Side-chain changes in a minibinder against an N-acetyltransferase domain

The surface this binder covers is one face of a target helix together with the neighboring strands and loops, a patch of aromatic and aliphatic side chains mixed with polar and charged ones. The target is an N-acetyltransferase domain-containing protein from Gammaproteobacteria, and the binder is a 66-residue minibinder. All structures and binding effects here are computed predictions, not measurements.

Target sequence: MTAAIIRFAKPEEASVISELALRSKGYWGYDPAFLASCKEELTYNESQLSSQTYCVKVAELNEHTITGFFALNFLESEHPELEALFIDPNFVGQGWGKFLLSEAITVAKTYKAKSIKLQSDPFAENFYLANGAVKVAETESHSIPGRFLPLLEICL

Starting binder: QKKFDMTPERRKEIIEELFKEMPNVKTDEELIDLISKFAKKYGAKTPRQFVEMQDLVMDVYKEYNN

Predicted structure:
Amino acid sequence: MTAAIIRFAKPEEASVISELALRSKGYWGYDPAFLASCKEELTYNESQLSSQTYCVKVAELNEHTITGFFALNFLESEHPELEALFIDPNFVGQGWGKFLLSEAITVAKTYKAKSIKLQSDPFAENFYLANGAVKVAETESHSIPGRFLPLLEICL
Amino acid sequence: QKKFDMTPERRKEIIEELFKEMPNVKTDEELIDLISKFAKKYGAKTPRQFVEMQDLVMDVYKEYNN
Repeated sequence: MTAAIIRFAKPEEASVISELALRSKGYWGYDPAFLASCKEELTYNESQLSSQTYCVKVAELNEHTITGFFALNFLESEHPELEALFIDPNFVGQGWGKFLLSEAITVAKTYKAKSIKLQSDPFAENFYLANGAVKVAETESHSIPGRFLPLLEICL
Repeated sequence: QKKFDMTPERRKEIIEELFKEMPNVKTDEELIDLISKFAKKYGAKTPRQFVEMQDLVMDVYKEYNN
């Protein structure tokens, strides 16, 4: 295992992170029209990466390669939302998701949140269930009206 | 209560105090509690400020246990 760390995303990494999110979403084989409809929710800007209540951290391998990232939104501070957990397709299946999720959980615990909530892509649901999440409902997508996604919660 | 400001001087102060606390940290829960305590002690209010303290504490923790 080479050197791996998790750190704050830098504001100048906004486009890199946005492109990674799009590639990661496309990994599941969604058609191009669907991916285009997700683009706005998958686009990050410098303001979000500098936000006081929006935690974006990247996993970095060998000081040069971003393998994935997460975004944790503390708008509801007792129940922050994990809005993103994306792994570069070249690094899928190597434990990077669990590595990032563990950091997100620690961040939430340190802030004394009661739980983390998230809407899961159906393809990722089993990953979250294996890592401490429970399905509590299905809820309408934040960005795609009429699409319902698993609503999951990780109790802290 | 101090205002949260991670200047090099403040970081040195925090690091010195953290090394005194590390012998008492035996579990993950105790480490998380130490992070929360120090974040509040040094004036952190926002999630980002808590994460800044978390990163500092984790660096010291790794150094102490290495």

On the binder's second helix, Ile32, Asp33, Ile35 and Ser36 meet target Lys109, Thr110 and Lys112. Its third helix, from Pro47 to Asp55, lies across target Phe8, Phe74, Val107, Tyr111 and their neighbors. Every mutation is in the binder, and each variant is made from the best design so far and compared with it.

Binding after D33N and I35W is predicted to fall sharply. Binder Asp33 forms a salt bridge with target Lys112, and Ile35 rests against target Thr110. The variant cannot be placed reliably, so its contacts are unknown. Losing the charge or fitting a bulky indole could each be responsible.

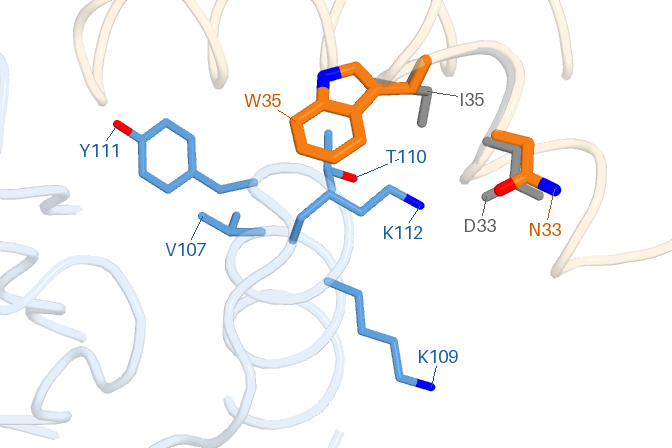
D33N and I35W laid onto the earlier pose, with old side chains in gray, new ones in orange and target residues, including Thr110 and Lys112, in blue. Throughout, dashed lines are the polar contacts of just the one model drawn; the text follows the consensus of the predictions, so the two can differ.

With P47E and V51N, the binder is expected to be far looser than the starting design. Binder Pro47 sits against target Thr53, Phe74 and Tyr111, and binder Val51 against target Phe8, Lys57 and Val107. No dependable complex emerges, plausibly because polar groups would have to shed water to enter this largely nonpolar area.

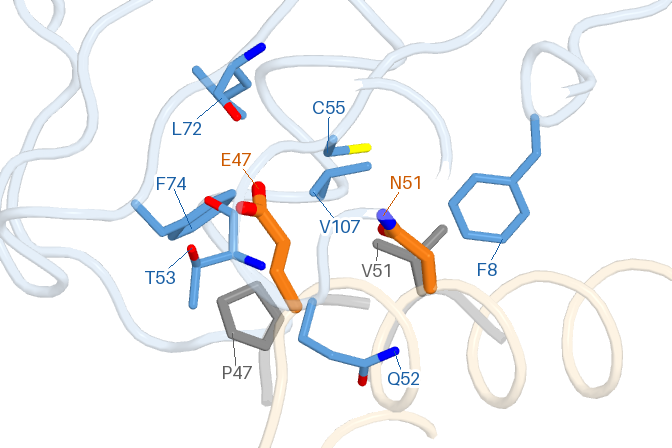
P47E and V51N overlaid on the earlier pose, near target Phe8, Phe74 and Val107.

The F50Y and Q54Y mutations boost predicted affinity. Binder Tyr54 keeps glutamine's hydrogen bond to target Glu103 and its contacts with Thr106 and Val107, gives up the bond to Thr110, and adds packing against Glu103. Binder Tyr50 touches target Tyr111 but, unlike phenylalanine, misses Thr110. Elsewhere, binder Ile32 reaches target Thr106, while Lys45 loses a backbone hydrogen bond to target Tyr111. The broad ring at 54 is a plausible source of the gain, though neither mutation is tested alone. Both carry forward.

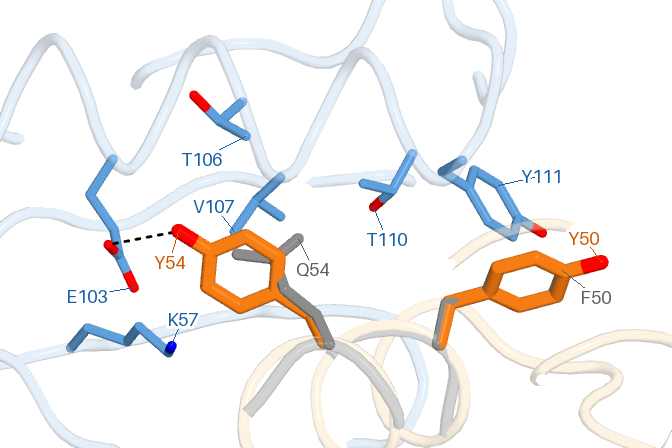
F50Y and Q54Y beside target Glu103, Thr106, Val107 and Tyr111.

Variant Y50H with V51I behaves as an improved binder in the modeling. Where Tyr50 only leans on target Tyr111, the smaller histidine contacts both Thr110 and Tyr111, hydrogen bonding to their backbones and to the Thr110 side chain. Binder Ile51 keeps valine's contacts with target Phe8, Cys55 and Val107 and, one carbon larger, also reaches Lys57 and Phe74. Binder Tyr54 picks up target Thr110, while Ile32 leaves target Thr106 and Glu52 draws back from target Phe8. Better polar pairing and fuller packing may both help, and both mutations are kept.

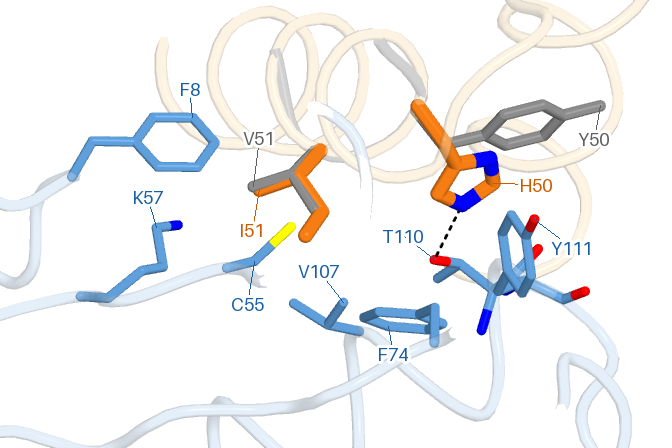
Y50H and V51I among target Phe8, Phe74, Thr110 and Tyr111.

After P47K and H50K, computed binding is greatly reduced. No trustworthy arrangement is found. Two compact binder rings that touch target Tyr111 become long, charged chains, which probably reproduce neither proline's close fit nor histidine's hydrogen bonds.

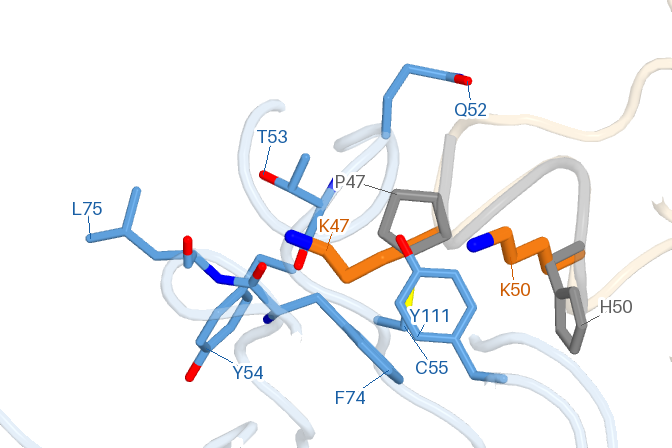
P47K and H50K laid onto the earlier pose, near target Thr53, Phe74 and Tyr111.

Combining P47T and R48E gives a binder predicted to be much looser than the best design so far. Binder Arg48 lies against target Phe8 and Gln52 and hydrogen bonds to the backbone of target Leu49, while its own backbone pairs with that of Gln52. The variant's placement is uncertain, but glutamate cannot replace arginine as a hydrogen bond donor, and threonine may suit proline's aromatic neighbors poorly.

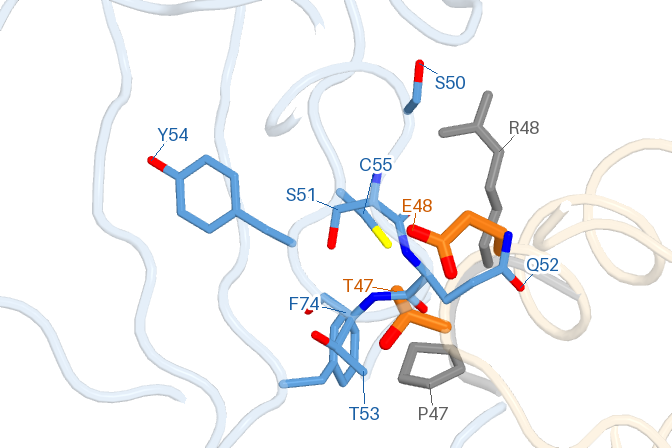
P47T and R48E overlaid on the earlier pose, beside target Gln52, Thr53 and Phe74.

The I35L and D55Q mutations severely compromise predicted affinity. Binder Asp55 sits near the like charge of target Glu103 but forms a salt bridge with Lys57, so neutralizing it may cost more than it relieves. Leucine also reshapes the side chain facing target Thr110. Without a reliable complex, the cause stays open.

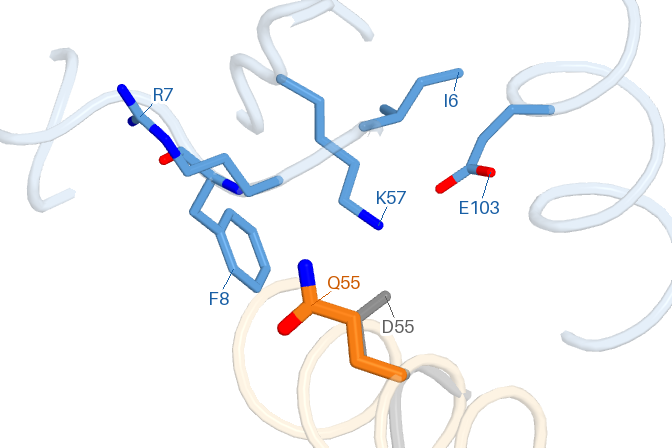
D55Q laid onto the earlier pose, near target Lys57 and Glu103.

Variant R48Y with E52N is modeled as a weaker binder. Binder Tyr48 preserves the contacts with target Phe8 and Gln52, including the backbone pairing, but loses arginine's hydrogen bond to Leu49. Binder position 52 only grazes target Phe8 either way, and Ile51 loses target Lys57. This suggests that arginine's polar tip adds something that packing alone does not supply.

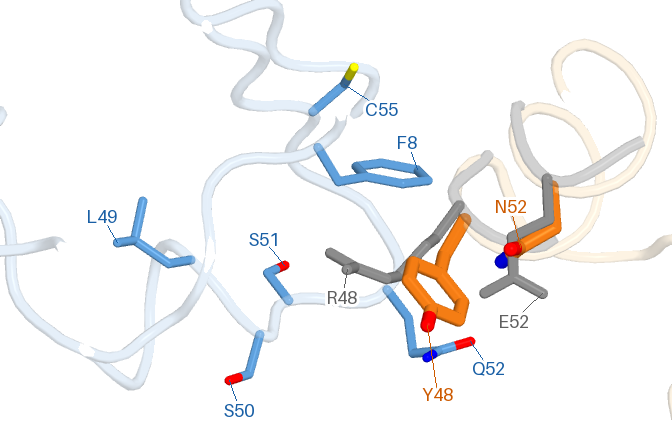
R48Y and E52N beside target Phe8, Leu49 and Gln52.

Binding after Y54F and K62S is predicted to improve. Binder Phe54 covers the same target residues as tyrosine: Glu103, Thr106, Val107 and Thr110. Binder position 62 makes no lasting contact before or after, so the contacts do not explain the gain. Tyr54 no longer shows its hydrogen bond to target Glu103 by this stage, so its hydroxyl may be dispensable. Both mutations carry forward.

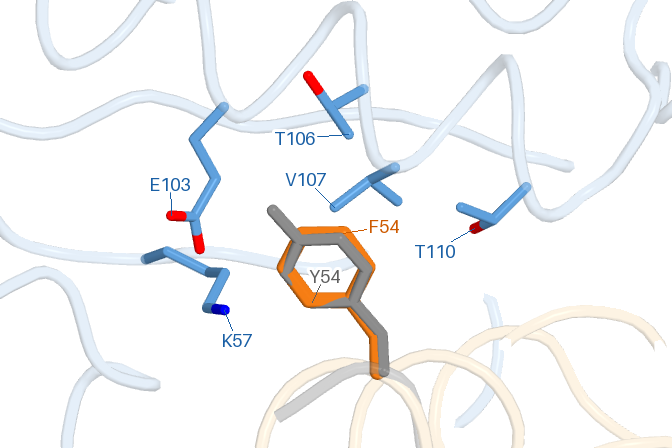
Y54F with target Glu103, Thr106, Val107 and Thr110.

With I32N and R48L, the expected result is a far looser binder. Binder Ile32 normally rests on target Lys109 and Thr110, where asparagine offers less nonpolar surface, and leucine cannot make arginine's hydrogen bond to target Leu49. Either could matter, but the variant has no credible bound structure to inspect.

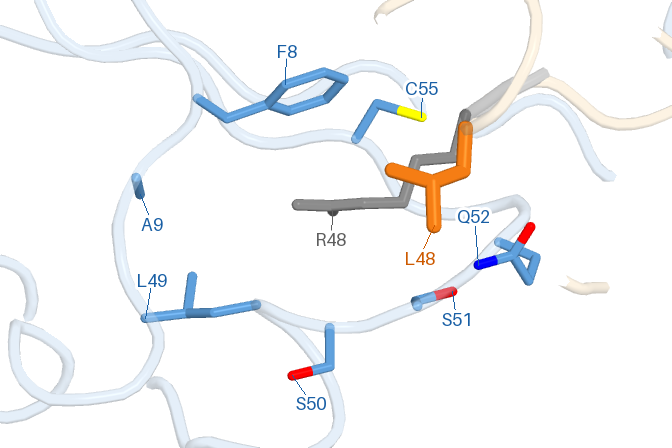
R48L overlaid on the earlier pose, near target Phe8, Leu49 and Gln52.

The E52K and F54R mutations compromise computed affinity. Binder Arg54 gains a salt bridge with target Glu103 and still touches Val107 and Thr110, but it loses Thr106 and approaches the positive Lys57. Binder Lys52 settles against target Phe8. Meanwhile, binder Ser36 and His50 each lose a hydrogen bond to target Thr110, and Ile32 shifts from target Lys109 to Lys112. The new charge pair apparently fails to offset the repulsion and the lost ring.

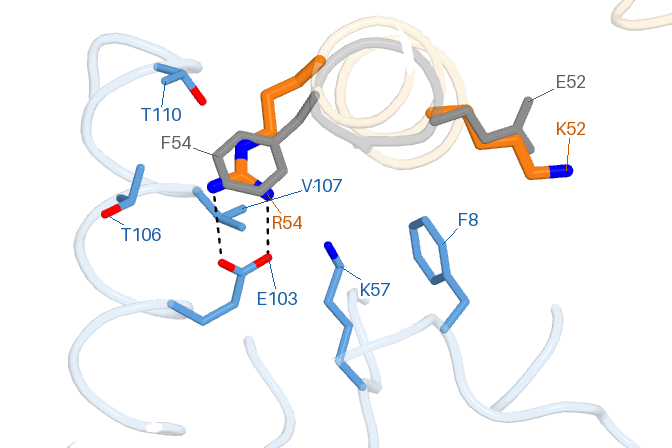
E52K and F54R beside target Phe8, Lys57 and Glu103.

Variant T46L with F54T behaves as a badly compromised binder in the prediction. Leu46, in the binder's loop, still touches target Gln52 but lacks threonine's hydrogen bond to it. Binder Thr54 contacts and hydrogen bonds to target Thr110 only, giving up Glu103, Thr106 and Val107. Binder Ser36 and His50 lose their bonds to the target Thr110 backbone, and Ile32 leaves target Lys109, suggesting that the disturbance spreads.

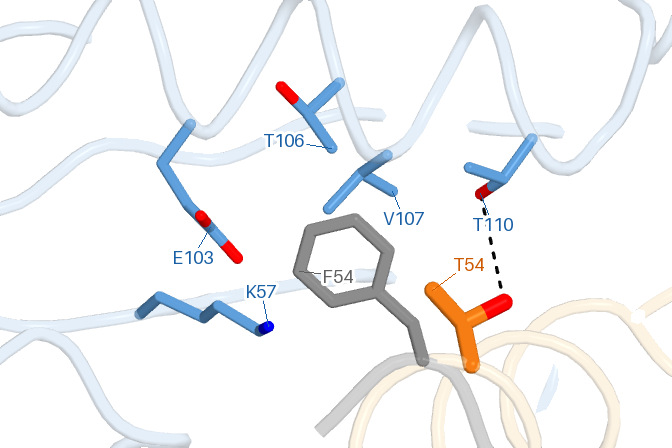
F54T with target Glu103, Thr106, Val107 and Thr110.

After H50M and F54R, predicted binding drops steeply. Binder Met50 retains only the contact with target Tyr111 and none of histidine's hydrogen bonds. Binder Arg54 again pairs with target Glu103 near Lys57, this time also bonding to Thr106. Binder Ile32 and Asp33 lose their target contacts. The drop exceeds that of the earlier Arg54 variant, which hints at the value of His50, although position 52 differs too.

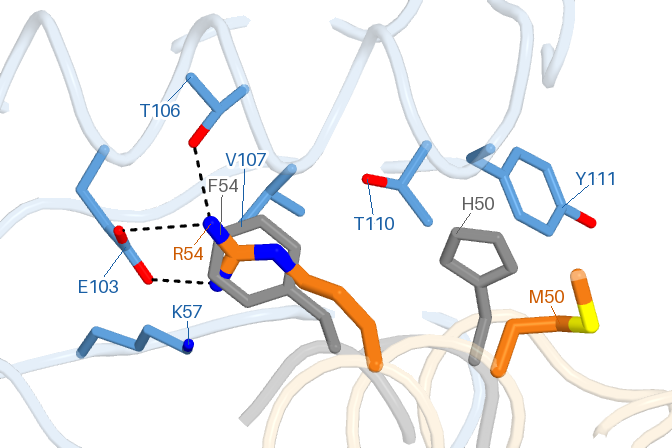
H50M and F54R near target Lys57, Glu103, Thr110 and Tyr111.

Pairing R48N with F54L leaves the binder much looser, by prediction, than the best design so far. Its position on the target is unresolved. Asparagine is probably too short to reach target Leu49 as arginine does, and leucine lacks the flat face that phenylalanine lays on the target helix.

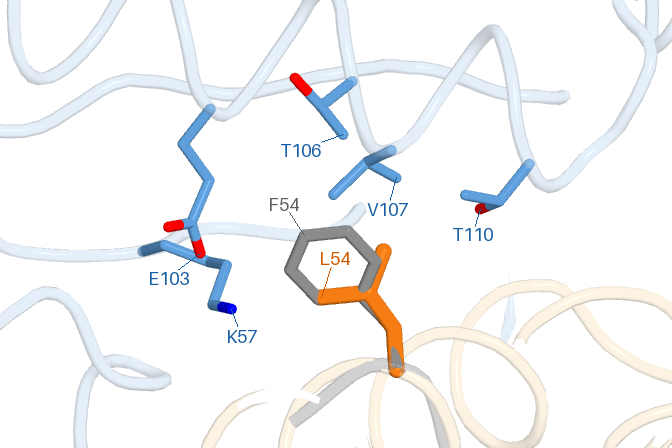
F54L laid onto the earlier pose, beside target Thr106, Val107 and Thr110.

The R48K and I51N mutations cut expected affinity drastically, and no convincing complex results. Lysine keeps the charge but not arginine's hydrogen bonding geometry. Asparagine puts an amide where isoleucine fits among target Phe8, Phe74 and Val107. Both variants carrying binder Asn51 fare very poorly, consistent with a nonpolar preference, though neither isolates it.

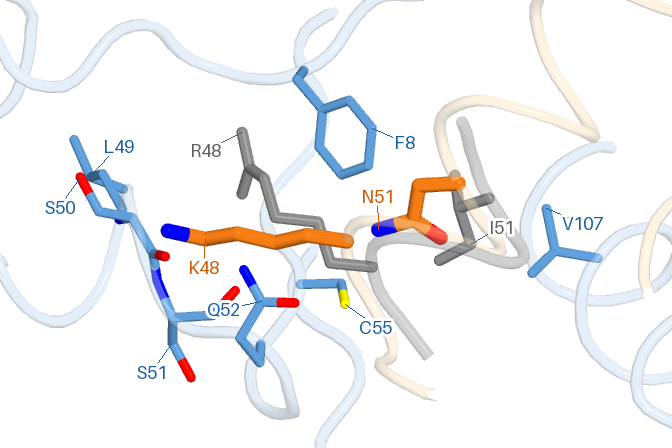
R48K and I51N overlaid on the earlier pose, near target Phe8, Leu49 and Val107.

Variant P47L with R48E is modeled as a far weaker binder, again without a reliable placement. Leucine is nonpolar but may not fit proline's spot against target Phe74 and Tyr111. Glutamate may also account for the loss by itself, since it removes the side chain that bonds to target Leu49.

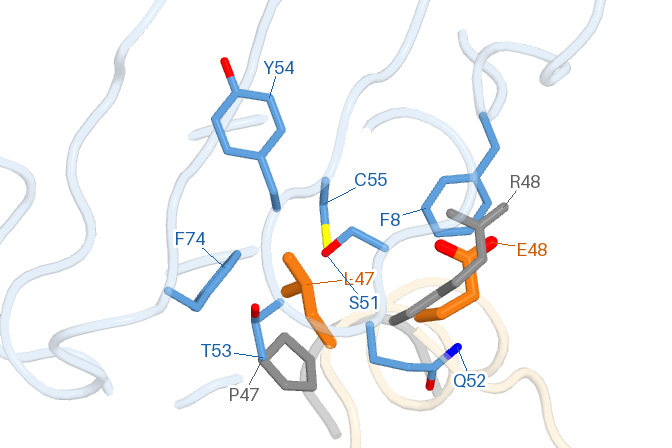
P47L and R48E laid onto the earlier pose, beside target Phe8, Gln52 and Phe74.

Binding after I32L and F54I is predicted to be greatly reduced. Both new side chains touch only target Thr110, so binder position 32 gives up target Lys109, and position 54 gives up target Glu103, Thr106 and Val107. The binder's Asp33 salt bridge also goes, as do the bonds from Ser36 and His50 to the target Thr110 backbone. Both replacements are hydrophobic, so shape seems to matter as well.

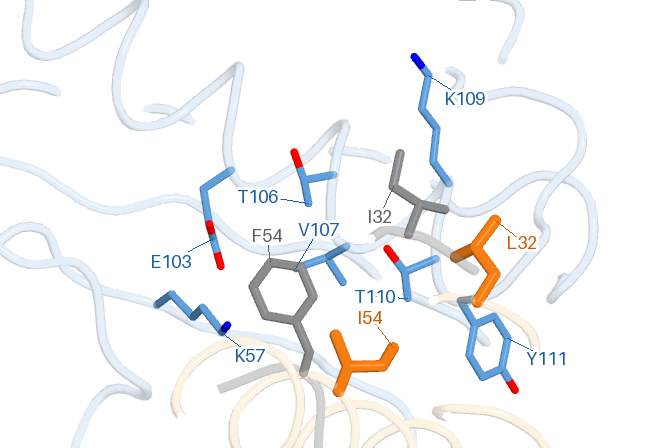
I32L and F54I with target Val107, Lys109 and Thr110.

The best design overall carries F50H, V51I, Q54F and K62S. It is predicted to bind far better than the start, and its interface is modeled with confidence.

Final binder: QKKFDMTPERRKEIIEELFKEMPNVKTDEELIDLISKFAKKYGAKTPRQHIEMFDLVMDVYSEYNN

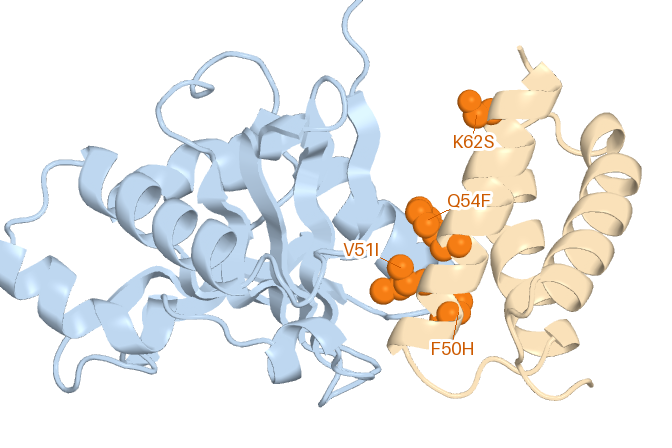
The final complex, with the target in pale blue, the binder in pale orange and the side chains that differ from the start as orange spheres.

For this target, the predictions favor an interface carried by the binder's third helix: compact Pro47 against target Phe74 and Tyr111, nonpolar Ile51 among target Phe8, Phe74 and Val107, and an aromatic ring at 54, preferably phenylalanine, along the target helix. Around these they favor side chains that hydrogen bond to the target backbone, namely binder Arg48 to Leu49, His50 to Thr110 and Tyr111, and Ser36 to Thr110. The favored designs also retain binder Ile32 and Ile35 for packing, Thr46 for its bond to target Gln52, and Asp33 and Asp55 opposite target Lys112 and Lys57.

The predictions argue against polar or charged replacements at binder positions 47 and 51, against replacing Arg48, against long flexible chains at 50, and against smaller or positive residues at 54. Because all the mutations come in pairs, these preferences are inferences, best supported where several variants agree.